Researcher: The target is a thioredoxin-2-like protein from Diorhabda: MKILCDRSINIYLNMLVKITDETHMQQQMTEYEQSDQLLVIEFFATWCAPCRAFAPKLAEIAETVPYVPFLLVDVDDCDEIAATYKVMATPYFIFLKRGQVVDKFAGANLEKFKNIIDEHSIAPETVTAVA

The starting nanobody, numbered sequentially, is: QVQLVESGGGLVQAGGSLRLSCVVSGSTLRILISGWYRQAPGKQRELVAAINSEGSIKYVDSVKGRFTISKDNAKKTVYLQMNSLKPEDTADYFCNLLLGGKRPLEVWGQGTQVTVSS

Predicted starting complex, target first:
């Protein structure tokens, strides 16, 4: 994918954030309420084999869209958060823009995951600053 | 409106050290990812080092162990400590920032020249 691999967005880092508790989750949600950028939430469990298989693929994708935040929620560590979002299976994905759900699905569907990111993510505008 | 002030470049002998600084002003937006890139004459711009808001760091293989990226969030400054410099490190070095806000904004500095003589 050219936009995901090219030029001024060749930043080979990502914004993966492991959520530690409900307060941390709320801080992240509030941080991105004012942004038009896609916010991705993955609900996972360490005992979930599809989750473990998906993790390296998610990390690779995150590096191609370093401007997209990904919140990683362990359903056992953060059971009240998982209950709030009615998580019934893992991995489970929720995609938000400005606090509104724009898509969601269960299962380790890599193509669907990529398609949603391509559809909703916003590449940064690039400028050269005045020295 | 956003201003980047890059400094610390210059001429140095092989084996020497330089410290690059990139100071951000004119913006209250959060810095999500900071990086240093370099471009030698006739070559494409390449990543040297990057650091994100969570503290994760990446280096290109050719500088690992010699260069260190760091940041000071209070001063909105990004640093690149360059040790054990080689003639192959000669390039224009550019600061790059990804800023948050309503829409993401990528900002490039104008660059600072580093020349390493043998």
């Amino acid at each position: 994918m050219k936009i995901l691999c090219d030029r001024s967005i060749n930043i080979y880092l990502n914004m993966l954030v492991k959520i530690t508790d409900e307060t941390h989750m709320q801080q992240q949600m509030t941080e991105y309420e004012q942004s038009d950028q896609l916010l991705v939430i993955e609900f996972f469990a360490t005992w979930c084999a599809p989750c473990r298989a998906f993790a390296p693929k998610l990390a690779e994708i995150a590096e191609t869209v370093p401007y997209v935040p990904f919140l990683l929620v362990d359903v056992d560590d953060c059971d009240e958060i998982a209950a709030t979002y009615k998580v019934m299976a893992t991995p489970y994905f929720i995609f938000l823009k400005r606090g509104q759900v724009v898509d969601k699905f269960a299962g380790a569907n890599l193509e669907k995951f990529k398609n949603i990111i391509d559809e909703h993510s916003i590449a940064p505008e690039t400028v050269t600053a005045v020295a | 409106q956003v201003q980047l002030v890059e400094s610390g470049g210059g001429l140095v002998q092989a084996g020497g050290s330089l410290r690059l600084s990139c100071v951000v002003s004119g913006s209250t937006l959060r810095i999500l990812i900071s990086g240093w890139y370099r471009q030698a004459p006739g070559k494409q711009r390449e990543l040297v080092a990057a650091i994100n808001s969570e503290g994760s760091i990446k280096y290109v293989d050719s500088v690992k162990g010699r260069f260190t990226i760091s940041k000071d969030n209070a001063k909105k400054t990004v640093y690149l400590q360059m040790n054990s410099l080689k003639p192959e490190d000669t390039a224009d070095y550019f600061c790059n920032l990804l800023l948050g806000g309503k829409r993401p904004l990528e900002v490039w500095g104008q660059g600072t020249q580093v020349t390493v003589s043998s």

Modeller: All structures and outcomes here are computed predictions, with no measurements behind them.

Researcher: Round 1 swaps binder Glu54 to His and Pro104 to Val. Glu54 touches target Val17; Pro104 touches target Ile122 and Pro124. Does this weaken or strengthen the grip?

Modeller: It strengthens the predicted grip, and this becomes the reference, on which swaps are made until something beats it. His54 adds target Met15 and Val104 adds target Tyr67, so either may help by covering more nonpolar surface.

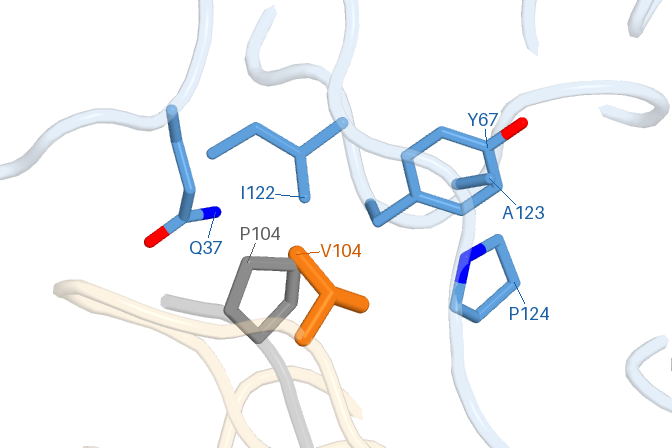
Pro104 to Val near target Tyr67 and Pro124, with the old side chain gray, the new orange and the target blue. Only one of the repeated predictions is pictured each time, with dashes for its possible hydrogen bonds; some don't hold up in repeat predictions, and the text doesn't count them.

Researcher: Round 2 swaps Ala50 to Ile, Asn96 to Tyr and Gly101 to Tyr. On the target, Ala50 touches Leu13, Asn96 grazes Ile11, and Gly101's backbone hydrogen-bonds to Ser35, Asp36 and Gln37. What happens to affinity?

Modeller: Predicted affinity falls sharply. Tyr96 meets target Ile11 and Tyr101 meets target Tyr32, but the bonds to Asp36 and Gln37 disappear. The loop may need glycine's flexibility, though no swap is isolated.

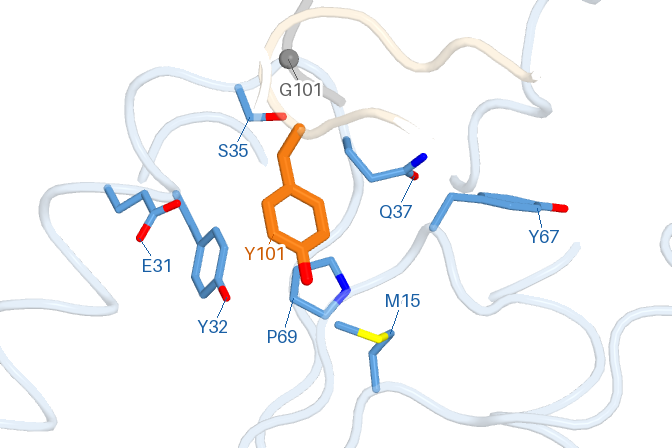
Gly101 to Tyr near target Tyr32, Ser35 and Gln37.

Researcher: Round 3 swaps Leu32 to Phe, Asn52 to Met and that same Gly101 to Trp. Leu32 touches target Met15 and Tyr67; Asn52 hydrogen-bonds to target Asn14's backbone. Will this variant bind worse?

Modeller: Yes, far worse in prediction, with no reliable placement. Methionine cannot replace the amide's hydrogen bond, and the rings may crowd the interface.

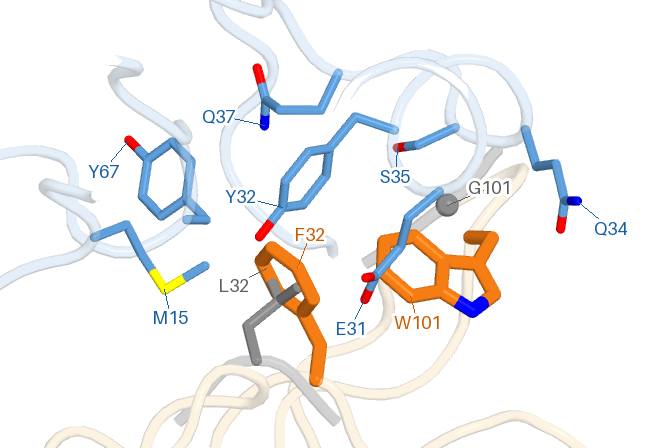
Gly101 to Trp and Leu32 to Phe near target Met15, Ser35 and Tyr67.

Researcher: Round 4 swaps Ile33 to Lys, Leu98 to Thr and Val107 to Leu. On the target, Ile33 covers Ile11, Leu13, Asn14, Met15 and Pro66; Leu98 touches Pro66 and Tyr67; Val107 touches Val127 and Ala129. Weaker or stronger?

Modeller: The predicted grip is much weaker, and no convincing complex forms. Charge and polarity probably suit this largely hydrophobic patch poorly.

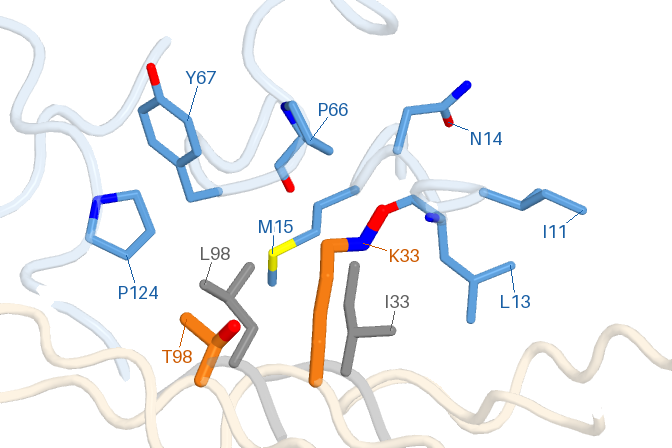
Ile33 to Lys and Leu98 to Thr near target Leu13 and Pro66.

Researcher: Round 5 swaps Ala50 to Pro, against target Leu13, and Leu98 to Trp, against target Pro66 and Tyr67. How does affinity respond?

Modeller: Computed affinity drops steeply, although those contacts persist and Trp98 adds target Pro124. Binder Ile33 loses target Leu13, so proline's rigidity or tryptophan's bulk may disturb neighbouring packing.

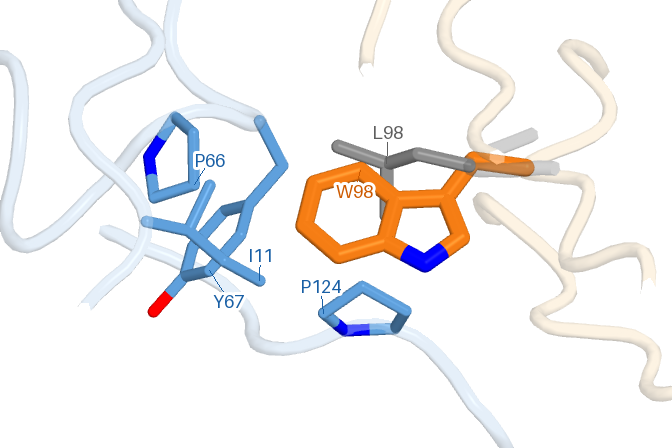
Leu98 to Trp near target Pro66, Tyr67 and Pro124.

Researcher: Round 6 swaps His54 to Gln and Val104 to Pro. His54 touches target Met15 and Val17; Val104 touches target Tyr67, Ile122 and Pro124. Is binding worse?

Modeller: Yes, predicted binding is worse. The Met15 and Tyr67 contacts gained in round 1 vanish, suggesting at least one matters.

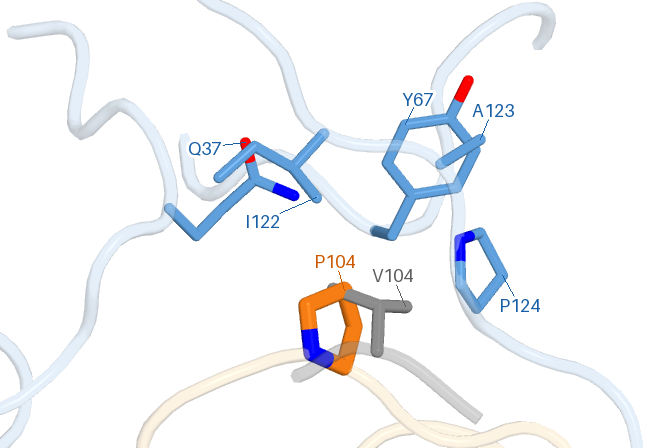
Val104 to Pro near target Tyr67 and Pro124.

Researcher: Round 7 swaps Gly100 to Leu and Leu105 to Ile. Gly100 brushes target Gln37; Leu105 rests on target Glu125. Does the grip loosen or tighten?

Modeller: Neither, the modelled grip is essentially unchanged, and the reference stays. Leu100 reaches target Glu31 and Tyr32 while Ile105 only skims the surface, so gain and loss may cancel.

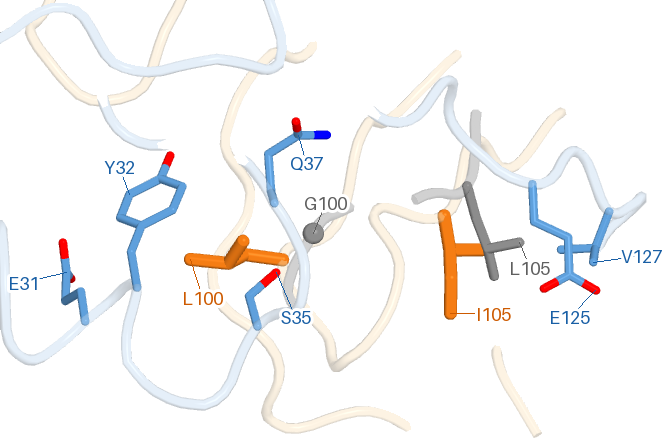
Leu105 to Ile and Gly100 to Leu near target Glu125 and Tyr32.

Researcher: Round 8 swaps Leu32 to Ile, against target Met15 and Tyr67, and Asn52 to Asp, at the bond to target Asn14. What does affinity do?

Modeller: Predicted affinity plunges, leaving no dependable arrangement. Aspartate may bury a charge beside target Leu13 and Met15, or isoleucine's branching may fit badly.

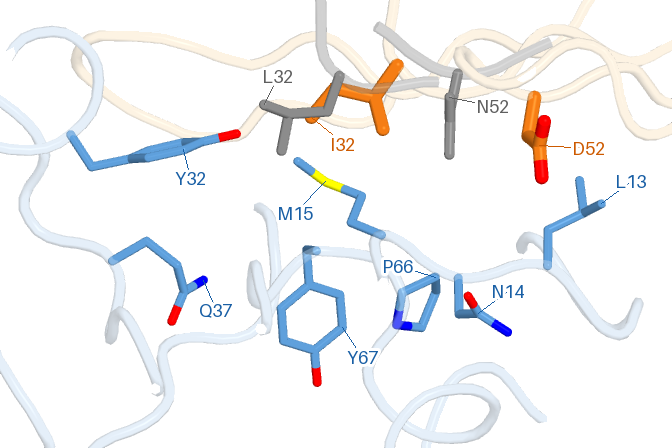
Asn52 to Asp and Leu32 to Ile near target Asn14 and Met15.

Researcher: Round 9 swaps Leu32 to Val, again against target Met15 and Tyr67, and Leu105 to Gln, against target Glu125. Does it bind worse?

Modeller: Yes, much worse, as modelled. Val32 loses Tyr67, and Gln105 shifts to target Val127. Valine may be too short to span both partners.

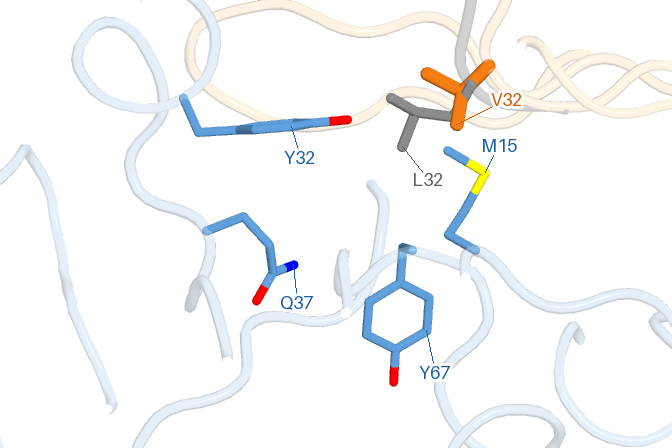
Leu32 to Val near target Met15 and Tyr67.

Researcher: Round 10 swaps Ala50 to Glu, Ile51 to Asn and Lys58 to Arg. Ala50 touches target Leu13, Ile51 grazes it, and Lys58 hydrogen-bonds to target Tyr12's backbone. Is the grip weakened or strengthened?

Modeller: Greatly weakened in prediction, with the binder's position uncertain. A carboxylate against leucine is a plausible cause, as is a polar residue at the probably inward-facing position 51.

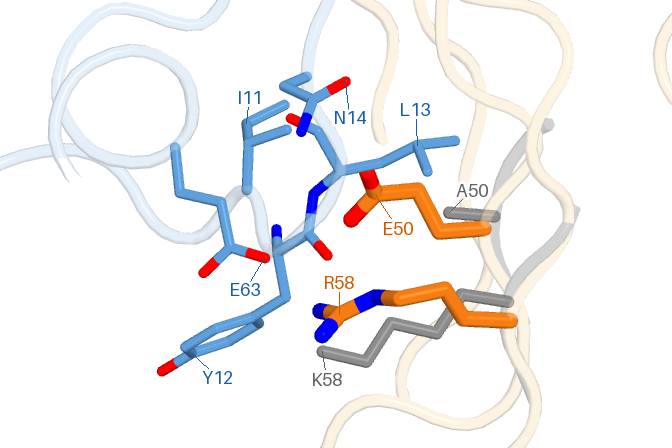
Lys58 to Arg and Ala50 to Glu, laid onto the reference's pose, near target Tyr12 and Leu13.

Researcher: Round 11 swaps Arg30 to Ile, Ile33 to Met and His54 to Glu. On the target, Arg30 salt-bridges Glu31, Ile33 covers the patch including Ile11, and His54 touches Met15 and Val17. Where does affinity go?

Modeller: Computed affinity falls a long way. The salt bridge goes, Met33 loses Ile11, and Glu54 loses Met15. Any of these could contribute.

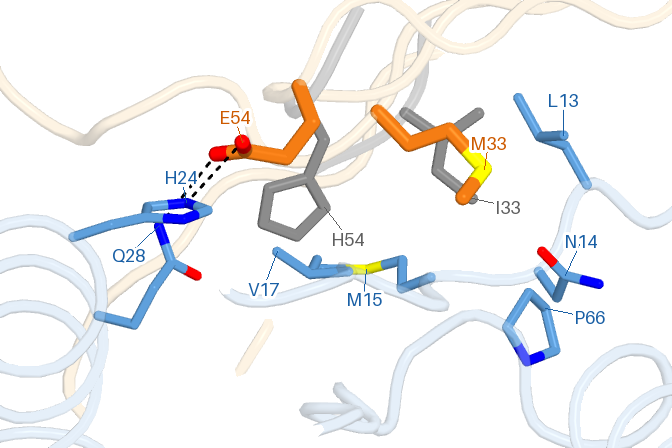
Ile33 to Met and His54 to Glu near target Met15 and Val17.

Researcher: Round 12 swaps Ser53 to Asp and Gly101 to Ser. Ser53 brushes target Met15; Gly101 bonds to target Ser35, Asp36 and Gln37. Will binding suffer?

Modeller: Yes, predicted binding is far worse. Asp53 has no lasting contact, binder His54 loses Met15, and Ser101 keeps only Ser35. Even a small side chain may upset this loop, though the new charge could also be responsible.

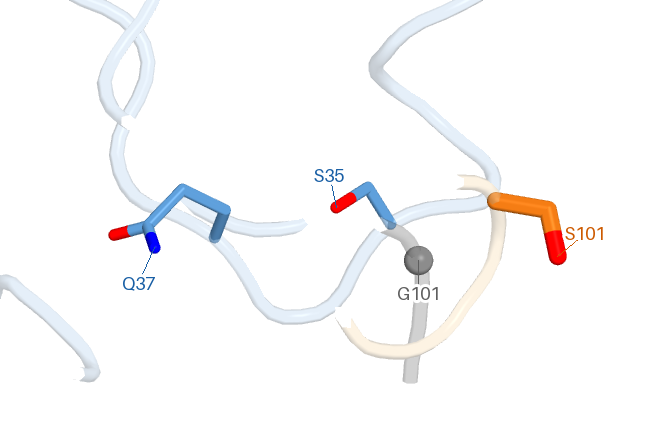
Gly101 to Ser near target Ser35 and Gln37.

Researcher: Round 13 swaps Leu32 to Met and Lys102 to Arg. Leu32 touches target Met15 and Tyr67; Lys102 grazes target Asp36 and Ile122. A weaker grip or a stronger one?

Modeller: Stronger, by prediction, and both swaps enter the reference. Met32 keeps both partners and adds target Gln37, while Arg102 makes only glancing contact. A long, unbranched chain may fit position 32 better than branched or aromatic ones.

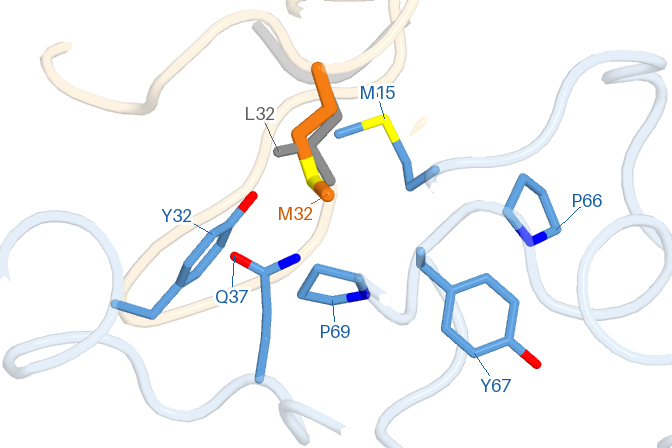
Leu32 to Met near target Met15, Gln37 and Tyr67.

Researcher: Round 14 swaps Leu29 to Arg, Arg30 to Pro and Arg103 to Ser. Leu29 has no regular partner, Arg30 salt-bridges target Glu31 and contacts target Tyr32 and Gln37, and Arg103 salt-bridges target Glu125. What happens to affinity?

Modeller: Predicted affinity rises, and all three join the reference. Pro30 simply rests on Glu31, while Arg29 and Ser103 lack steady partners. Binder Lys58 gains a salt bridge to target Glu63, but given the bridges lost, the contacts don't explain the improvement.

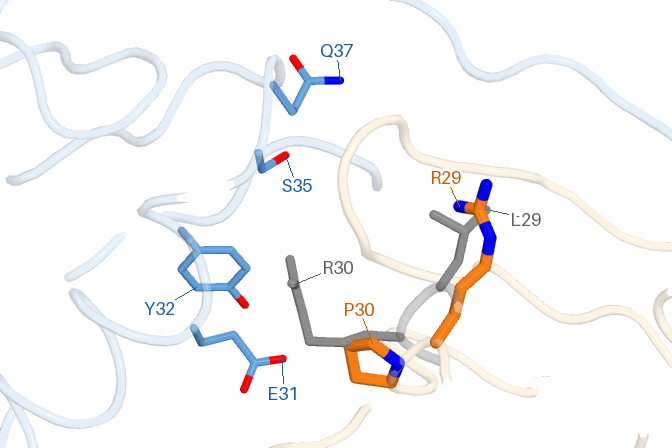
Arg30 to Pro and Leu29 to Arg near target Glu31 and Tyr32.

Researcher: Round 15 swaps Ile51 to Val and Leu105 to Pro. Ile51 skims target Leu13; Leu105 lies against target Glu125 and Val127. Is this a worse binder?

Modeller: Yes, it is expected to be far worse, with no trustworthy bound structure. Proline probably distorts the stretch of CDR3 that pairs with the target's strand.

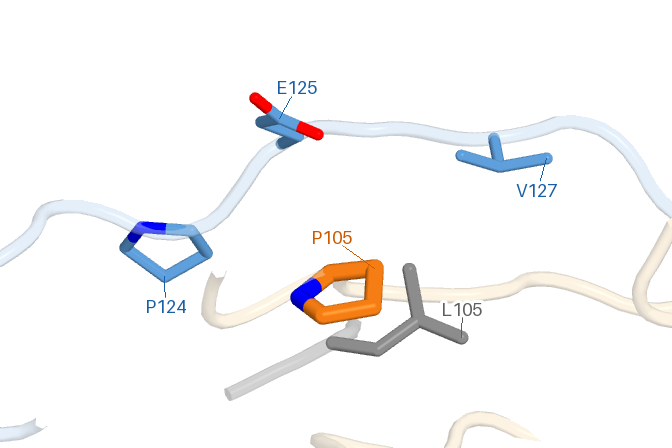
Leu105 to Pro near target Glu125 and Val127.

Researcher: Round 16 swaps Asn52 to Gln and Val104 to Pro. On the target, Asn52 touches Leu13 and Met15 and bonds to Asn14; Val104 touches Gln37, Tyr67 and Pro124. Does the grip weaken or strengthen?

Modeller: The modelled grip weakens greatly. Gln52 keeps the bond but loses the packing, and Pro104 trades Gln37 and Tyr67 for target Ile122 and a backbone bond to target Glu125. Glutamine's extra length may push the surfaces apart.

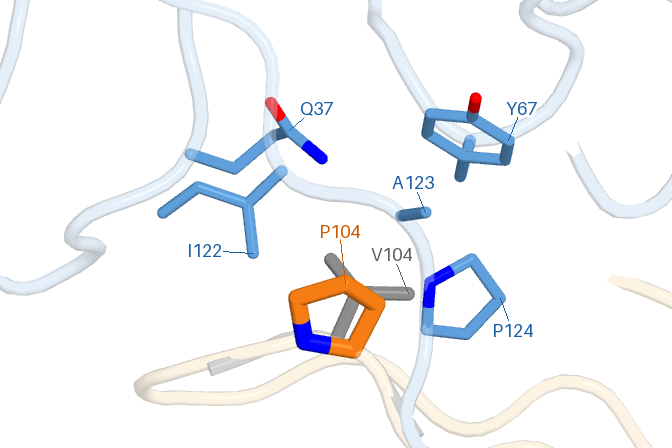
Val104 to Pro near target Gln37, Tyr67 and Ile122.

Researcher: Round 17 swaps Pro30 to Arg, His54 to Gln and Val104 to Pro, whose target contacts include Glu31, Met15 and Tyr67 respectively. How does affinity change?

Modeller: Predicted affinity falls. Arg30 touches Glu31 without a salt bridge, Gln54 loses Met15, and Pro104 keeps Tyr67 but loses target Gln37. Losing Met15 may matter, as in round 6.

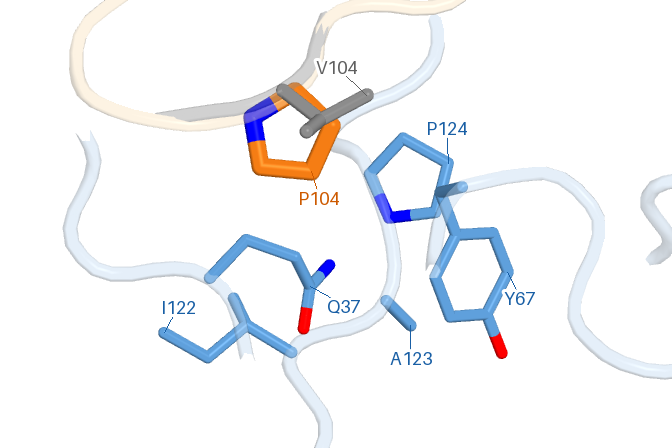
Val104 to Pro near target Gln37, Tyr67 and Pro124.

Researcher: Which design is best overall?

Modeller: The round 14 reference, predicted to bind far better than the start. It carries Leu29 to Arg, Arg30 to Pro, Leu32 to Met, Glu54 to His, Lys102 to Arg, Arg103 to Ser and Pro104 to Val: QVQLVESGGGLVQAGGSLRLSCVVSGSTRPIMISGWYRQAPGKQRELVAAINSHGSIKYVDSVKGRFTISKDNAKKTVYLQMNSLKPEDTADYFCNLLLGGRSVLEVWGQGTQVTVSS

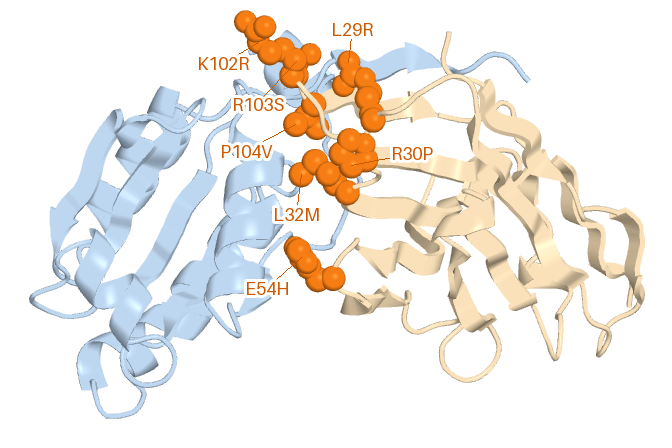
The final complex, with the target pale blue, the binder pale orange and changed side chains as orange spheres.

Researcher: What does this target want from a binder?

Modeller: The predictions favor closely fitted nonpolar side chains over target Ile11, Leu13, Met15, Pro66 and Tyr67. On the binder, that means flexible Met32, small Ala50, and aliphatic Ile33, Leu98 and Val104. They also favor Asn52's short amide at target Asn14, His54's ring on target Met15, and Gly101 beside target Ser35. Binder Glu106 and Trp108 pair their backbones with target Glu125, Val127 and Ala129.

Because swaps come in groups, individual preferences remain inferences. The predictions argue against charge at binder positions 33, 50 and 52, extra bulk at 50 and 98, a side chain at 101, and proline at 104 or 105, while the salt bridges from 30 and 103 appear dispensable.